An exposed patch crowded with aspartate and glutamate is a difficult surface to bind, because each buried carboxylate gives up water that the binder must replace with contacts of its own. The site considered here, on the iron-sulfur cluster assembly protein CyaY, is such a patch, spanning a helix, loops and neighbouring strands. The binder is a 115-residue nanobody. All structures and outcomes are computed predictions, and none has been tested by experiment.

Target sequence: MEESAFNALAETELDRIEAALEACGAEMDIEPKPGGILELEFENGSKVIINRHSAAREIWVAARSGGFHFRPEGGGWVAGRDGTELYALLTRVVSEQSGESVVVKPVSG

Starting nanobody: QLQLVESGGGLVQAGGSMRLSCAASRNVLNMIVGWHRQAPGKQRELVAKIRKTKTDYADSVKGRFTISRDNTKNTVYLQMNSLKVEDTAVYYCAAERRIRKDVYWGQGTQVTVSS

The predicted pose of the binder on its target:
């Protein structure tokens, strides 16, 4: 995949991620930053960083529990290591770090 | 950076209605968004606030004012009904982060209720 095509795809997905996070109901601050970065901050002081990594053709999620790397695959985004789907991972880390049982899911589709 | 722009203020007769809008430069669903007002010679006071679907109102406006939002437009509204002269004030939109508690303020819009 060409880098510019990847960047467009990833920026679209970052917008969808932001909307899904806004909708999930968890208590957190969501801060978009330049360069395709979303920073989440929780009441316990922990963070989740979600960013586009153009050279790797990946979306990266850095959470308290570890780093996760997702590639576009079959109309979604999956971790290369174990096939974990992006929104399943976001559900897990947001629920863990917010202390709430929430579901992070795409708001359209 | 978050910018808030109020609109919809003006002159209205007592008993009338008016709708204020607060346009945010980005999504504010995860923030506490509210309307505050400041009458001449008085301190700024909270009028209404909304977080997700939960709303809260000052006693002086309960039953007359309704705060609402349209997340597709990043806009928060204050519907003001049964307006009284004592509702005359500059109305400010504010958005407060839930965790860090930073507050972003709009420039204000004048509401004047004539008898």
């Amino acid at each position: 995949m060409e880098e510019s095509a990847f960047n467009a795809l990833a920026e679209t997905e970052l917008d969808r991620i932001e909307a899904a996070l806004e909708a999930c109901g968890a208590e957190m601050d969501i801060e978009p930053k330049p360069g395709g970065i979303l920073e989440l901050e929780f009441e316990n002081g922990s963070k989740v960083i979600i960013n586009r990594h153009s050279a790797a053709r990946e979306i990266w999620v850095a959470a308290r529990s570890g780093g996760f790397h997702f590639r576009p695959e079959g109309g979604g985004w999956v971790a290369g290591r174990d096939g974990t789907e992006l929104y399943a991972l976001l559900t897990r880390v947001v629920s863990e770090q917010s202390g709430e049982s929430v579901v992070v899911k795409p708001v359209s589709g | 950076q978050l910018q808030l722009v109020e609109s919809g203020g003006g002159l209205v007769q007592a008993g009338g209605s008016m709708r204020l809008s607060c346009a945010a430069s980005r999504n504010v669903l995860n923030m506490i968004v509210g309307w505050h007002r400041q009458a001449p010679g008085k301190q700024r006071e909270l009028v209404a606030k909304i977080r997700k679907t939960k709303t809260d109102y000052a006693d002086s406006v309960k039953g007359r004012f309704t705060i609402s939002r349209d997340n597709t437009k990043n806009t928060v509204y204050l519907q003001m009904n049964s307006l009284k002269v004592e509702d005359t004030a500059v109305y400010y939109c504010a958005a407060e982060r839930r965790i860090r508690k930073d507050v972003y303020w709009g420039q204000g819009t004048q509401v004047t209720v004539s008898s």

Numbering is sequential along each chain and follows no antibody scheme. Target residues are always labelled as such, and all others belong to the binder. Each mutant is made from, and compared with, the running best, initially the starting nanobody.

N30S changes a CDR1 asparagine that hydrogen-bonds to the backbone of target M28. Per the model, the edit probably leaves recognition of the target intact, and it is not carried forward. S30 instead makes a backbone hydrogen bond to target E22, while R26 loses its salt bridge with target E31. One small polar residue appears to serve about as well as the other.

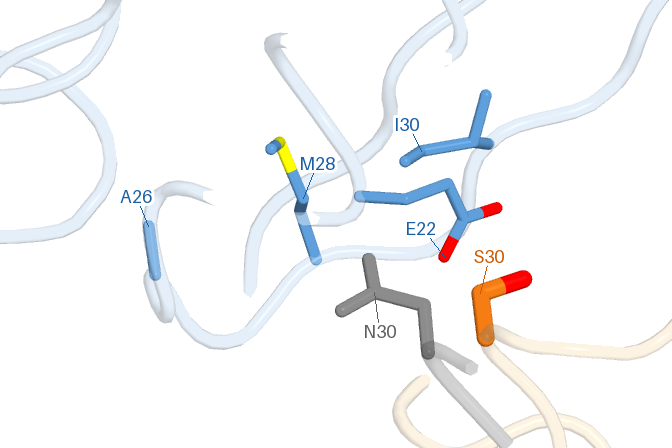
N30S is shown near target E22, A26, M28 and I30, with the old side chain in gray, the new one in orange and target residues in blue. In every panel, a dashed line is a polar contact in that particular model; the discussion ignores those that don't recur across predictions.

N27R+N30Y+R100K alters CDR1 and CDR3 together. N27 rests against target E22, and N30 bonds to the backbone of target M28. R100 makes a backbone hydrogen bond to target D29 and pairs with target E41, but lies near the like charge of target K47. Once these edits are introduced, the nanobody is predicted to bind more tightly, and it becomes the running best.

R27 forms salt bridges with target D15, E18 and E22 and lies against target A19 on the helix. Y30 contacts target E22 and I30, hydrogen-bonding to the backbone of the latter. K100 retains the contacts with target D29 and E41, is no longer close to target K47, and pairs with target E31, which R26 releases. Better charge matching is a plausible explanation, although this mutant cannot apportion credit among its edits.

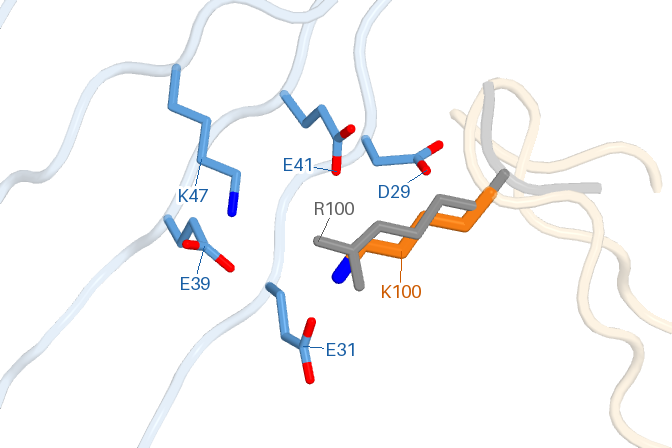
R100K is shown with target D29, E31, E39, E41 and K47.

V28P replaces a CDR1 valine whose backbone hydrogen-bonds to target E22. The variant's predicted affinity decreases, and valine is retained. P28 has no persistent contact with the target, and R27 loses its salt bridge with target E22. Proline lacks an amide hydrogen and restricts the backbone, so it may both remove a donor and shift the neighbouring arginine.

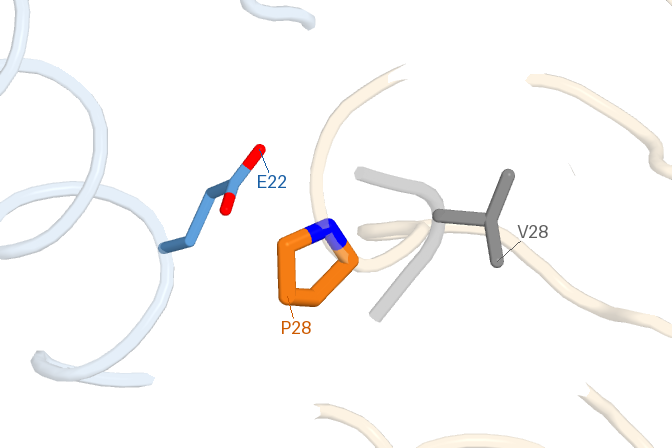
V28P is shown beside target E22, with the old binder superimposed on the new pose.

R27G removes the side chain that runs along target D15, E18, A19 and E22. The edit is likely a setback for modelled binding and is discarded. G27 only grazes target E22, and a new contact between R98 and target E27 does not make up the difference. The probable cause is the loss of a long cationic group that complements the acidic face of the helix.

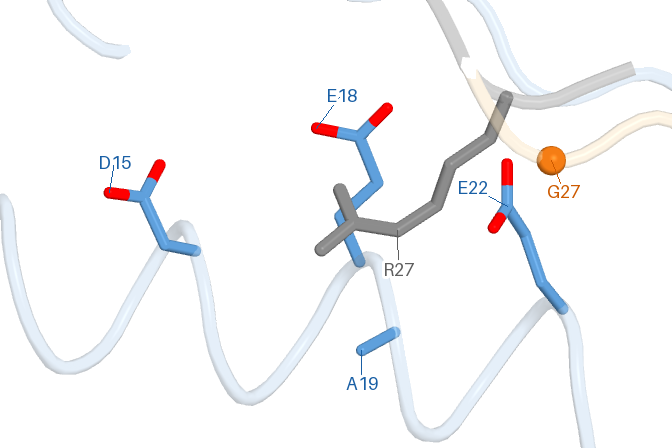
R27G is shown with target D15, E18, A19 and E22.

N27 returns in R27N+V28T+K52R. In the running best, R27 pairs with the helix carboxylates and V28 bonds through its backbone to target E22, while K52 in CDR2 pairs with target E27 and bonds to the backbone of target G25. Per the model, the combination probably impairs recognition severely, and it is dropped. No reliable bound arrangement emerges, so new contacts cannot be assigned. Loss of R27 may contribute, but the effects of the other edits are not separable from it.

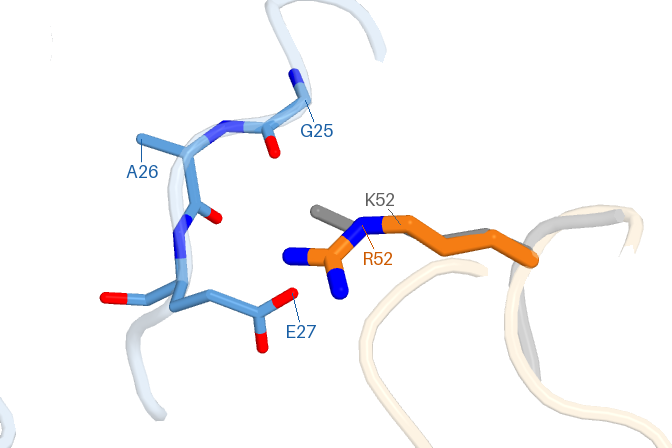
K52R is shown with target G25, A26 and E27, with the variant superimposed on the earlier design's pose.

K54E reverses the charge of a CDR2 residue that has no lasting contact with the target. With this edit, the nanobody becomes a tighter binder in the prediction, and the mutant is adopted as the running best. E54 also stays clear of the target, and the only contact gained is the packing of R98 against target E27. The contacts do not readily explain why an added negative charge helps against an acidic site, and the effect may be indirect.

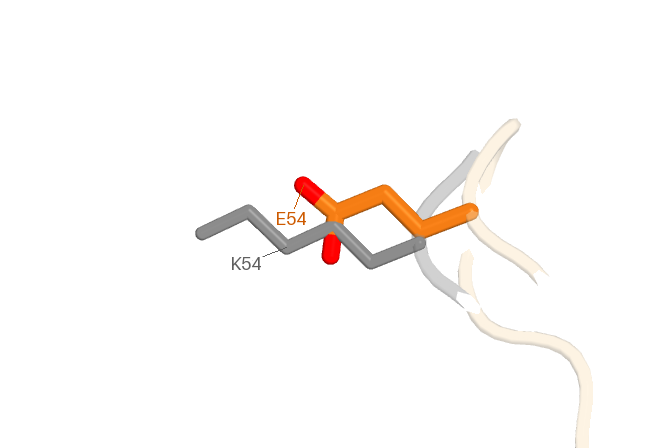
K54E is shown with no target residue close enough to be drawn.

Y30V exchanges the tyrosine that now lies against target D29 and I30 and bonds to the backbone of the latter. The variant's computed affinity increases, and V30 joins the running best. Valine gives up the hydrogen bond and packs against target E22 and I30. A compact side chain may fit between the target's helix and strand more easily than an aromatic ring. A residue acquired in a successful combination can thus still be worth changing.

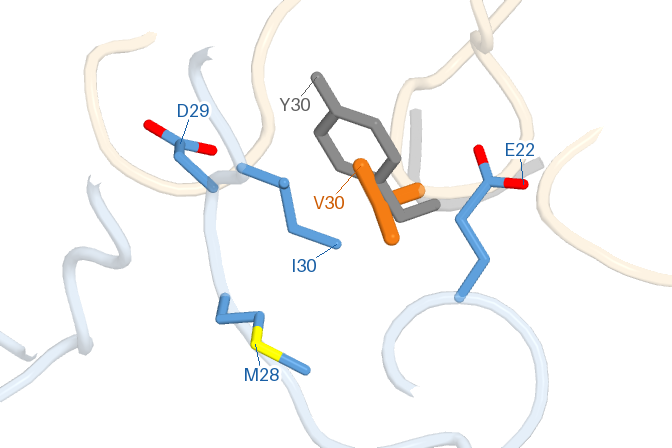
Y30V is shown with target E22, M28, D29 and I30.

R27N, now made alone, replaces an arginine that pairs with target D15 and lies across target E18, A19 and E22. The edit is likely a major setback for predicted binding, and R27 stays. N27 reaches only target E22. V30 gains a backbone hydrogen bond to that residue, but V28 loses its own, and R26 separates from target E31. This single edit isolates the importance of R27, whose length and charge probably both help it span the helix. The contacts leave unclear why the penalty exceeds that of glycine, which is tested in an earlier background.

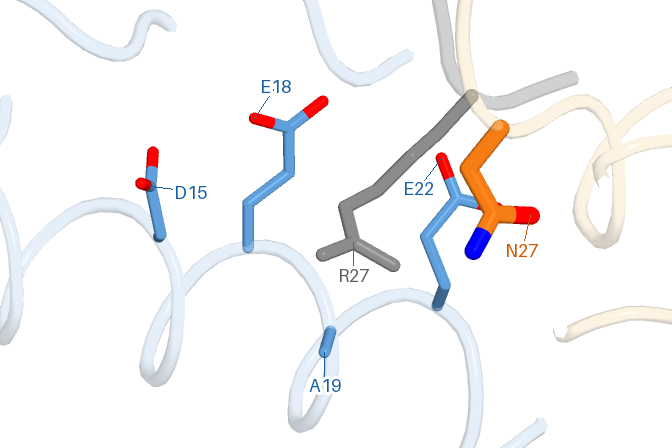
R27N is shown with target D15, E18, A19 and E22.

L29N changes a CDR1 leucine that touches target E22 and hydrogen-bonds to it through the backbone. Per the model, recognition probably remains intact, and the running best is unchanged. N29 preserves both interactions, although V28 loses its backbone bond to target E22. The contribution of position 29 may depend more on its main chain than on a hydrophobic side chain.

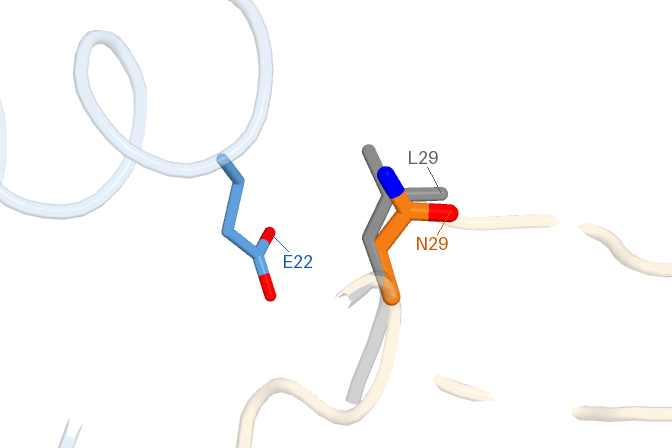
L29N is shown beside target E22.

L29K+R97H+I99K changes the same leucine and two CDR3 residues. R97 rests on target D29 and forms a salt bridge with target E31. I99 sits among target M28, D29, E41, F42 and E43, with a backbone hydrogen bond to target D29. Once these edits are introduced, the nanobody is predicted to be a much weaker binder, and none is kept. The model cannot place the mutant on the target with confidence. Lysine at position 99 may be costly to bury even among acidic neighbours, but the other edits could also be responsible.

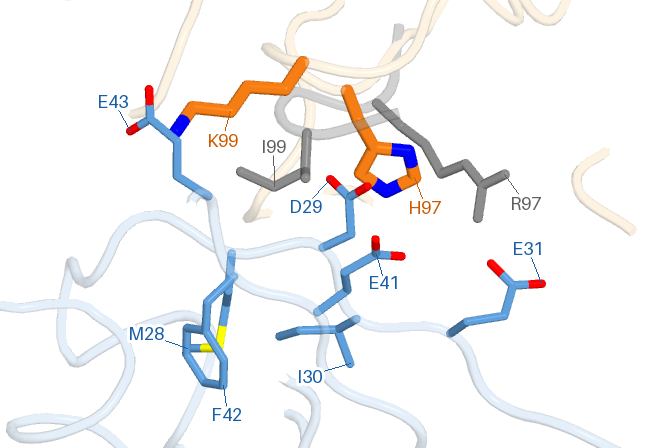
I99K and R97H are shown with target M28, D29, I30, E31, E41, F42 and E43, with the variant superimposed on the earlier design's pose.

L29K+R97D+I99Y again replaces the leucine at target E22, the arginine at target E31 and the isoleucine near target M28 and F42. The variant's predicted affinity falls sharply, and it is discarded. The nanobody docks differently, with K29 touching target E27 and hydrogen-bonding to target A26 and D29. Y99 lies against target N44 and G45, and D97 sits near the like charge of target E41. Repulsion at position 97 and extra bulk at position 99 could each disfavor the original arrangement.

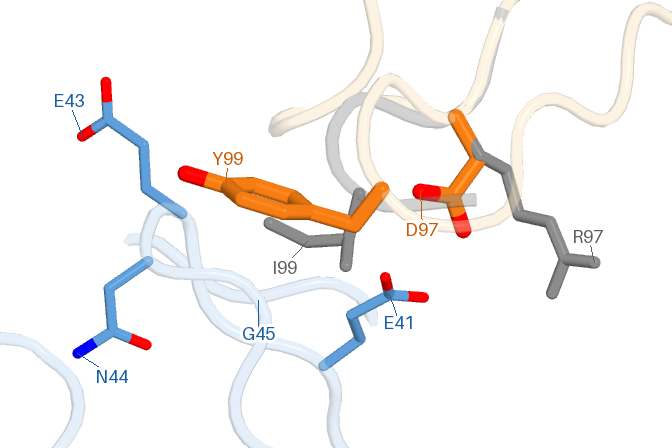
I99Y and R97D are shown with target E41, E43, N44 and G45, with the old binder superimposed on the new pose.

V30S replaces the valine lying against target E22 and I30. The edit is likely a wash in the model, so valine remains. S30 still touches target I30 and makes a backbone hydrogen bond to target E22. Since serine matches valine and valine surpasses tyrosine, modest size appears to matter more here than hydrophobicity.

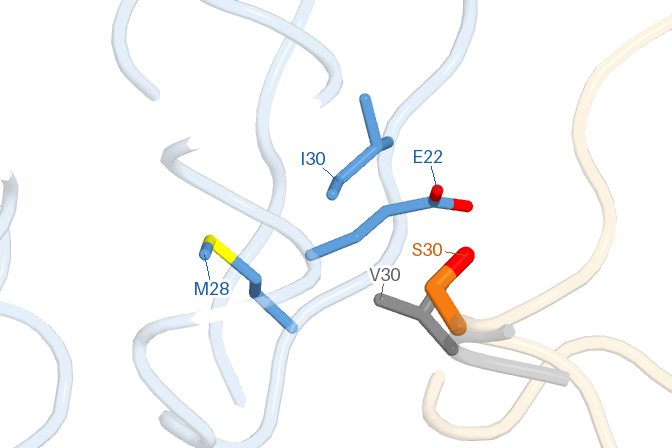
V30S is shown with target E22, M28 and I30.

R98K alters a CDR3 arginine that lies against target E27, forms a salt bridge with it, and bonds through its backbone to target D29. Per the model, the edit probably preserves recognition, and it is not adopted. K98 keeps only the backbone bond, and V28 loses its bond to target E22. The salt bridge therefore seems dispensable, perhaps because R51 also pairs with target E27.

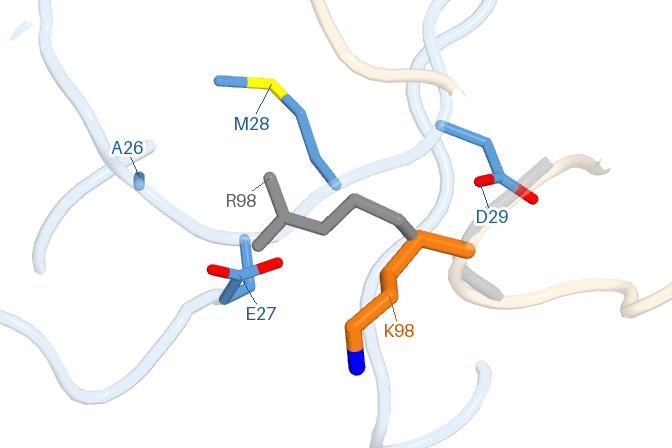
R98K is shown with target A26, E27, M28 and D29.

R26H+L29H+I99T involves both CDR1 and CDR3. R26 pairs with target E31 and touches target P32, L29 contacts target E22, and I99 occupies the surface around target M28 and F42. With these edits, the nanobody is expected to bind far more weakly, and the running best stands. No dependable complex is predicted. Every mutant that replaces I99 fares very poorly, which suggests that its nonpolar packing matters, but each also carries other edits, including one at position 29.

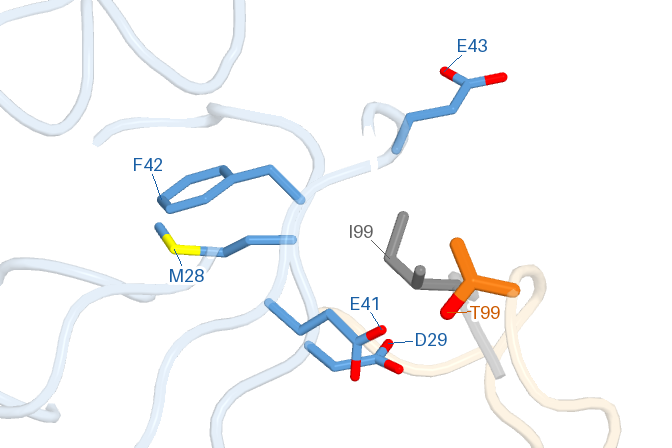
I99T is shown with target M28, D29, E41, F42 and E43, with the variant superimposed on the earlier design's pose.

R97Q neutralizes the residue that rests on target D29 and pairs with target E31. The variant's computed affinity is maintained, and R97 is retained. Q97 still contacts target D29, while the surrounding charges change partners. K100 moves from target E41 to target E31, R98 gains a salt bridge with target E43, and R26 releases target E31. V28 also loses its bond to target E22. This rearrangement may compensate for the missing charge.

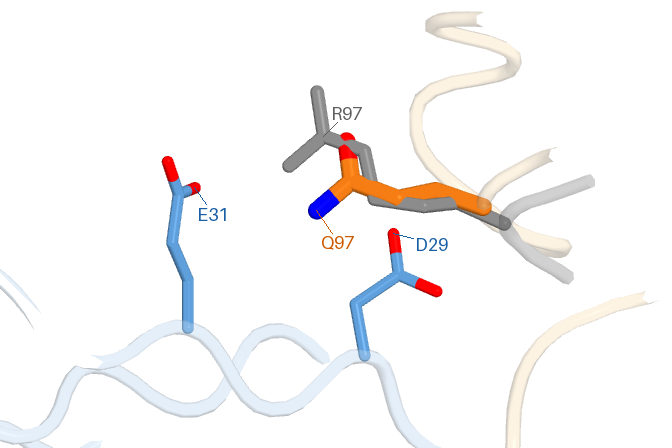
R97Q is shown with target D29 and E31.

K100S shortens a lysine that lies along target E41, pairs with its carboxylate, and makes a backbone hydrogen bond to target D29. The edit is likely a setback for predicted affinity and is not kept. S100 holds only the backbone bond, and V28 loses its bond to target E22. R97 gains packing against target E31 and R98 pairs with target E43, but these changes appear insufficient. Position 100 probably needs a long basic side chain to reach the strand carboxylates.

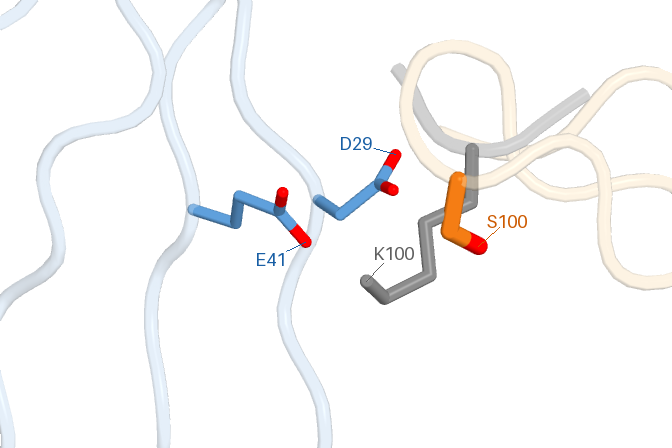
K100S is shown with target D29 and E41.

R27H puts an imidazole in place of the arginine that extends across target E22, A19 and E18 to pair with target D15. Per the model, it probably impairs recognition, and arginine stays. H27 touches only target A19 and E22, and the backbone bond to target E22 is lost at V28 and gained at V30. Histidine is shorter and mostly neutral, so, like glycine and asparagine, it presumably cannot engage the far end of the acidic patch.

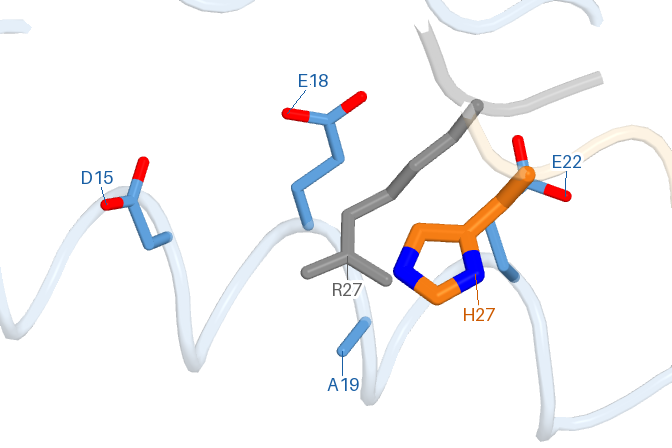
R27H is shown with target D15, E18, A19 and E22.

R98Y substitutes an aromatic ring for the arginine that pairs with target E27 and bonds through its backbone to target D29. Once it is introduced, the nanobody is predicted to bind neither more tightly nor more weakly, and the running best is unchanged. Y98 keeps the backbone bond and lies against target E27 without a salt bridge, while V28 loses its bond to target E22. Together with R98K, this points to the main chain as the principal contribution of position 98.

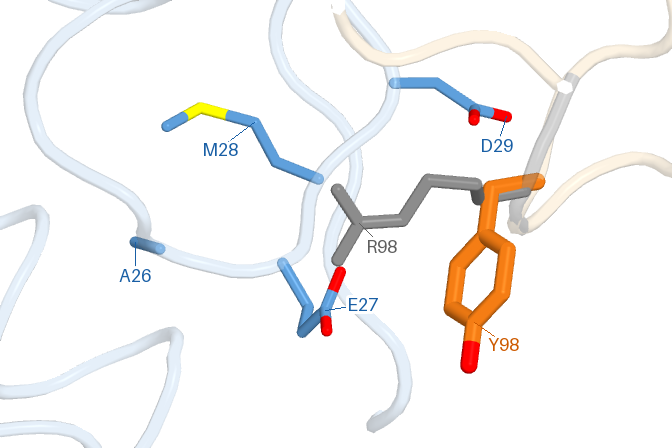
R98Y is shown with target A26, E27, M28 and D29.

R97I places a branched hydrocarbon where arginine contacts target D29 and E31. The variant's predicted affinity decreases greatly, and the edit is rejected. The model finds no convincing placement, so there are no contacts to explain the result. Because glutamine is tolerated, loss of charge alone is an unlikely cause. Isoleucine may suit the polar surroundings poorly, or its β-branching may distort CDR3.

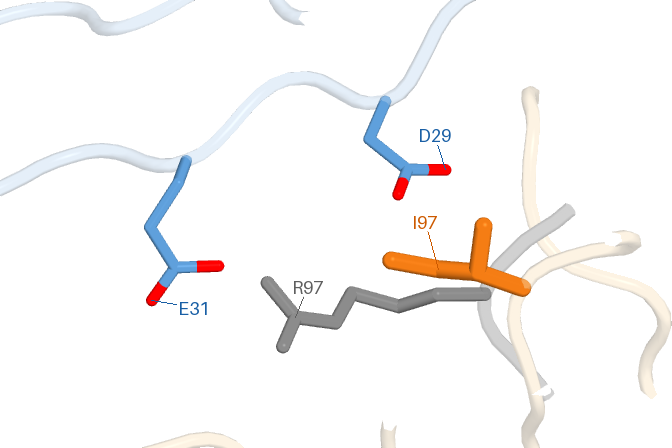
R97I is shown with target D29 and E31, with the variant superimposed on the earlier design's pose.

The best design overall carries N27R+N30V+K54E+R100K relative to the start. Its interface is modelled with confidence, and its predicted binding is far better than that of the starting nanobody.

Final nanobody: QLQLVESGGGLVQAGGSMRLSCAASRRVLVMIVGWHRQAPGKQRELVAKIRKTETDYADSVKGRFTISRDNTKNTVYLQMNSLKVEDTAVYYCAAERRIKKDVYWGQGTQVTVSS

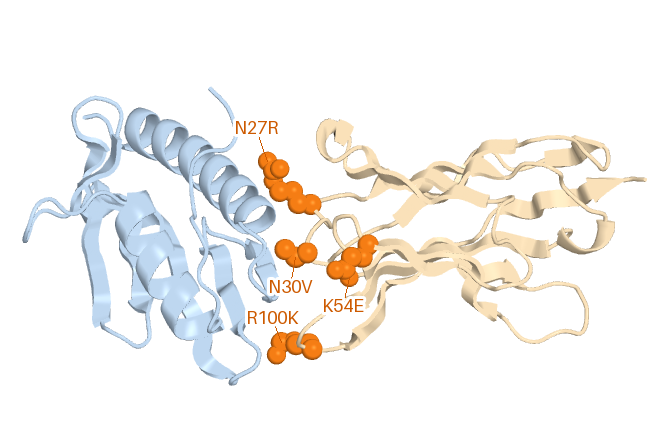
The whole final complex is shown with the target in pale blue, the binder in pale orange and the side chains that differ from the start as orange spheres.

Against this site, the predictions favor long basic side chains at particular positions. The clearest case is arginine at position 27, spanning the helix from target E22 to target D15, followed by lysine at position 100 beside target E41. Net charge alone is a poor guide, since positions 97 and 98 each accept a neutral residue and position 54, outside the interface, does better with glutamate than with lysine. R26, R51 and K52 add contacts with target E31, E27 and G25, respectively, but are not tested individually.

The favored interface also rests on backbone hydrogen bonds, from CDR1 to target E22 and from positions 98 to 100 to target D29. Within that frame, position 30 suits a small residue such as valine or serine, and position 97 a long polar one such as arginine or glutamine. Position 29 accepts leucine or asparagine, and position 98 accepts arginine, lysine or tyrosine. Isoleucine is the prudent choice at position 99, although the evidence comes only from combined edits. The predictions disfavor shorter, uncharged residues at positions 27 and 100, proline at position 28, a bulky ring at position 30 and isoleucine at position 97.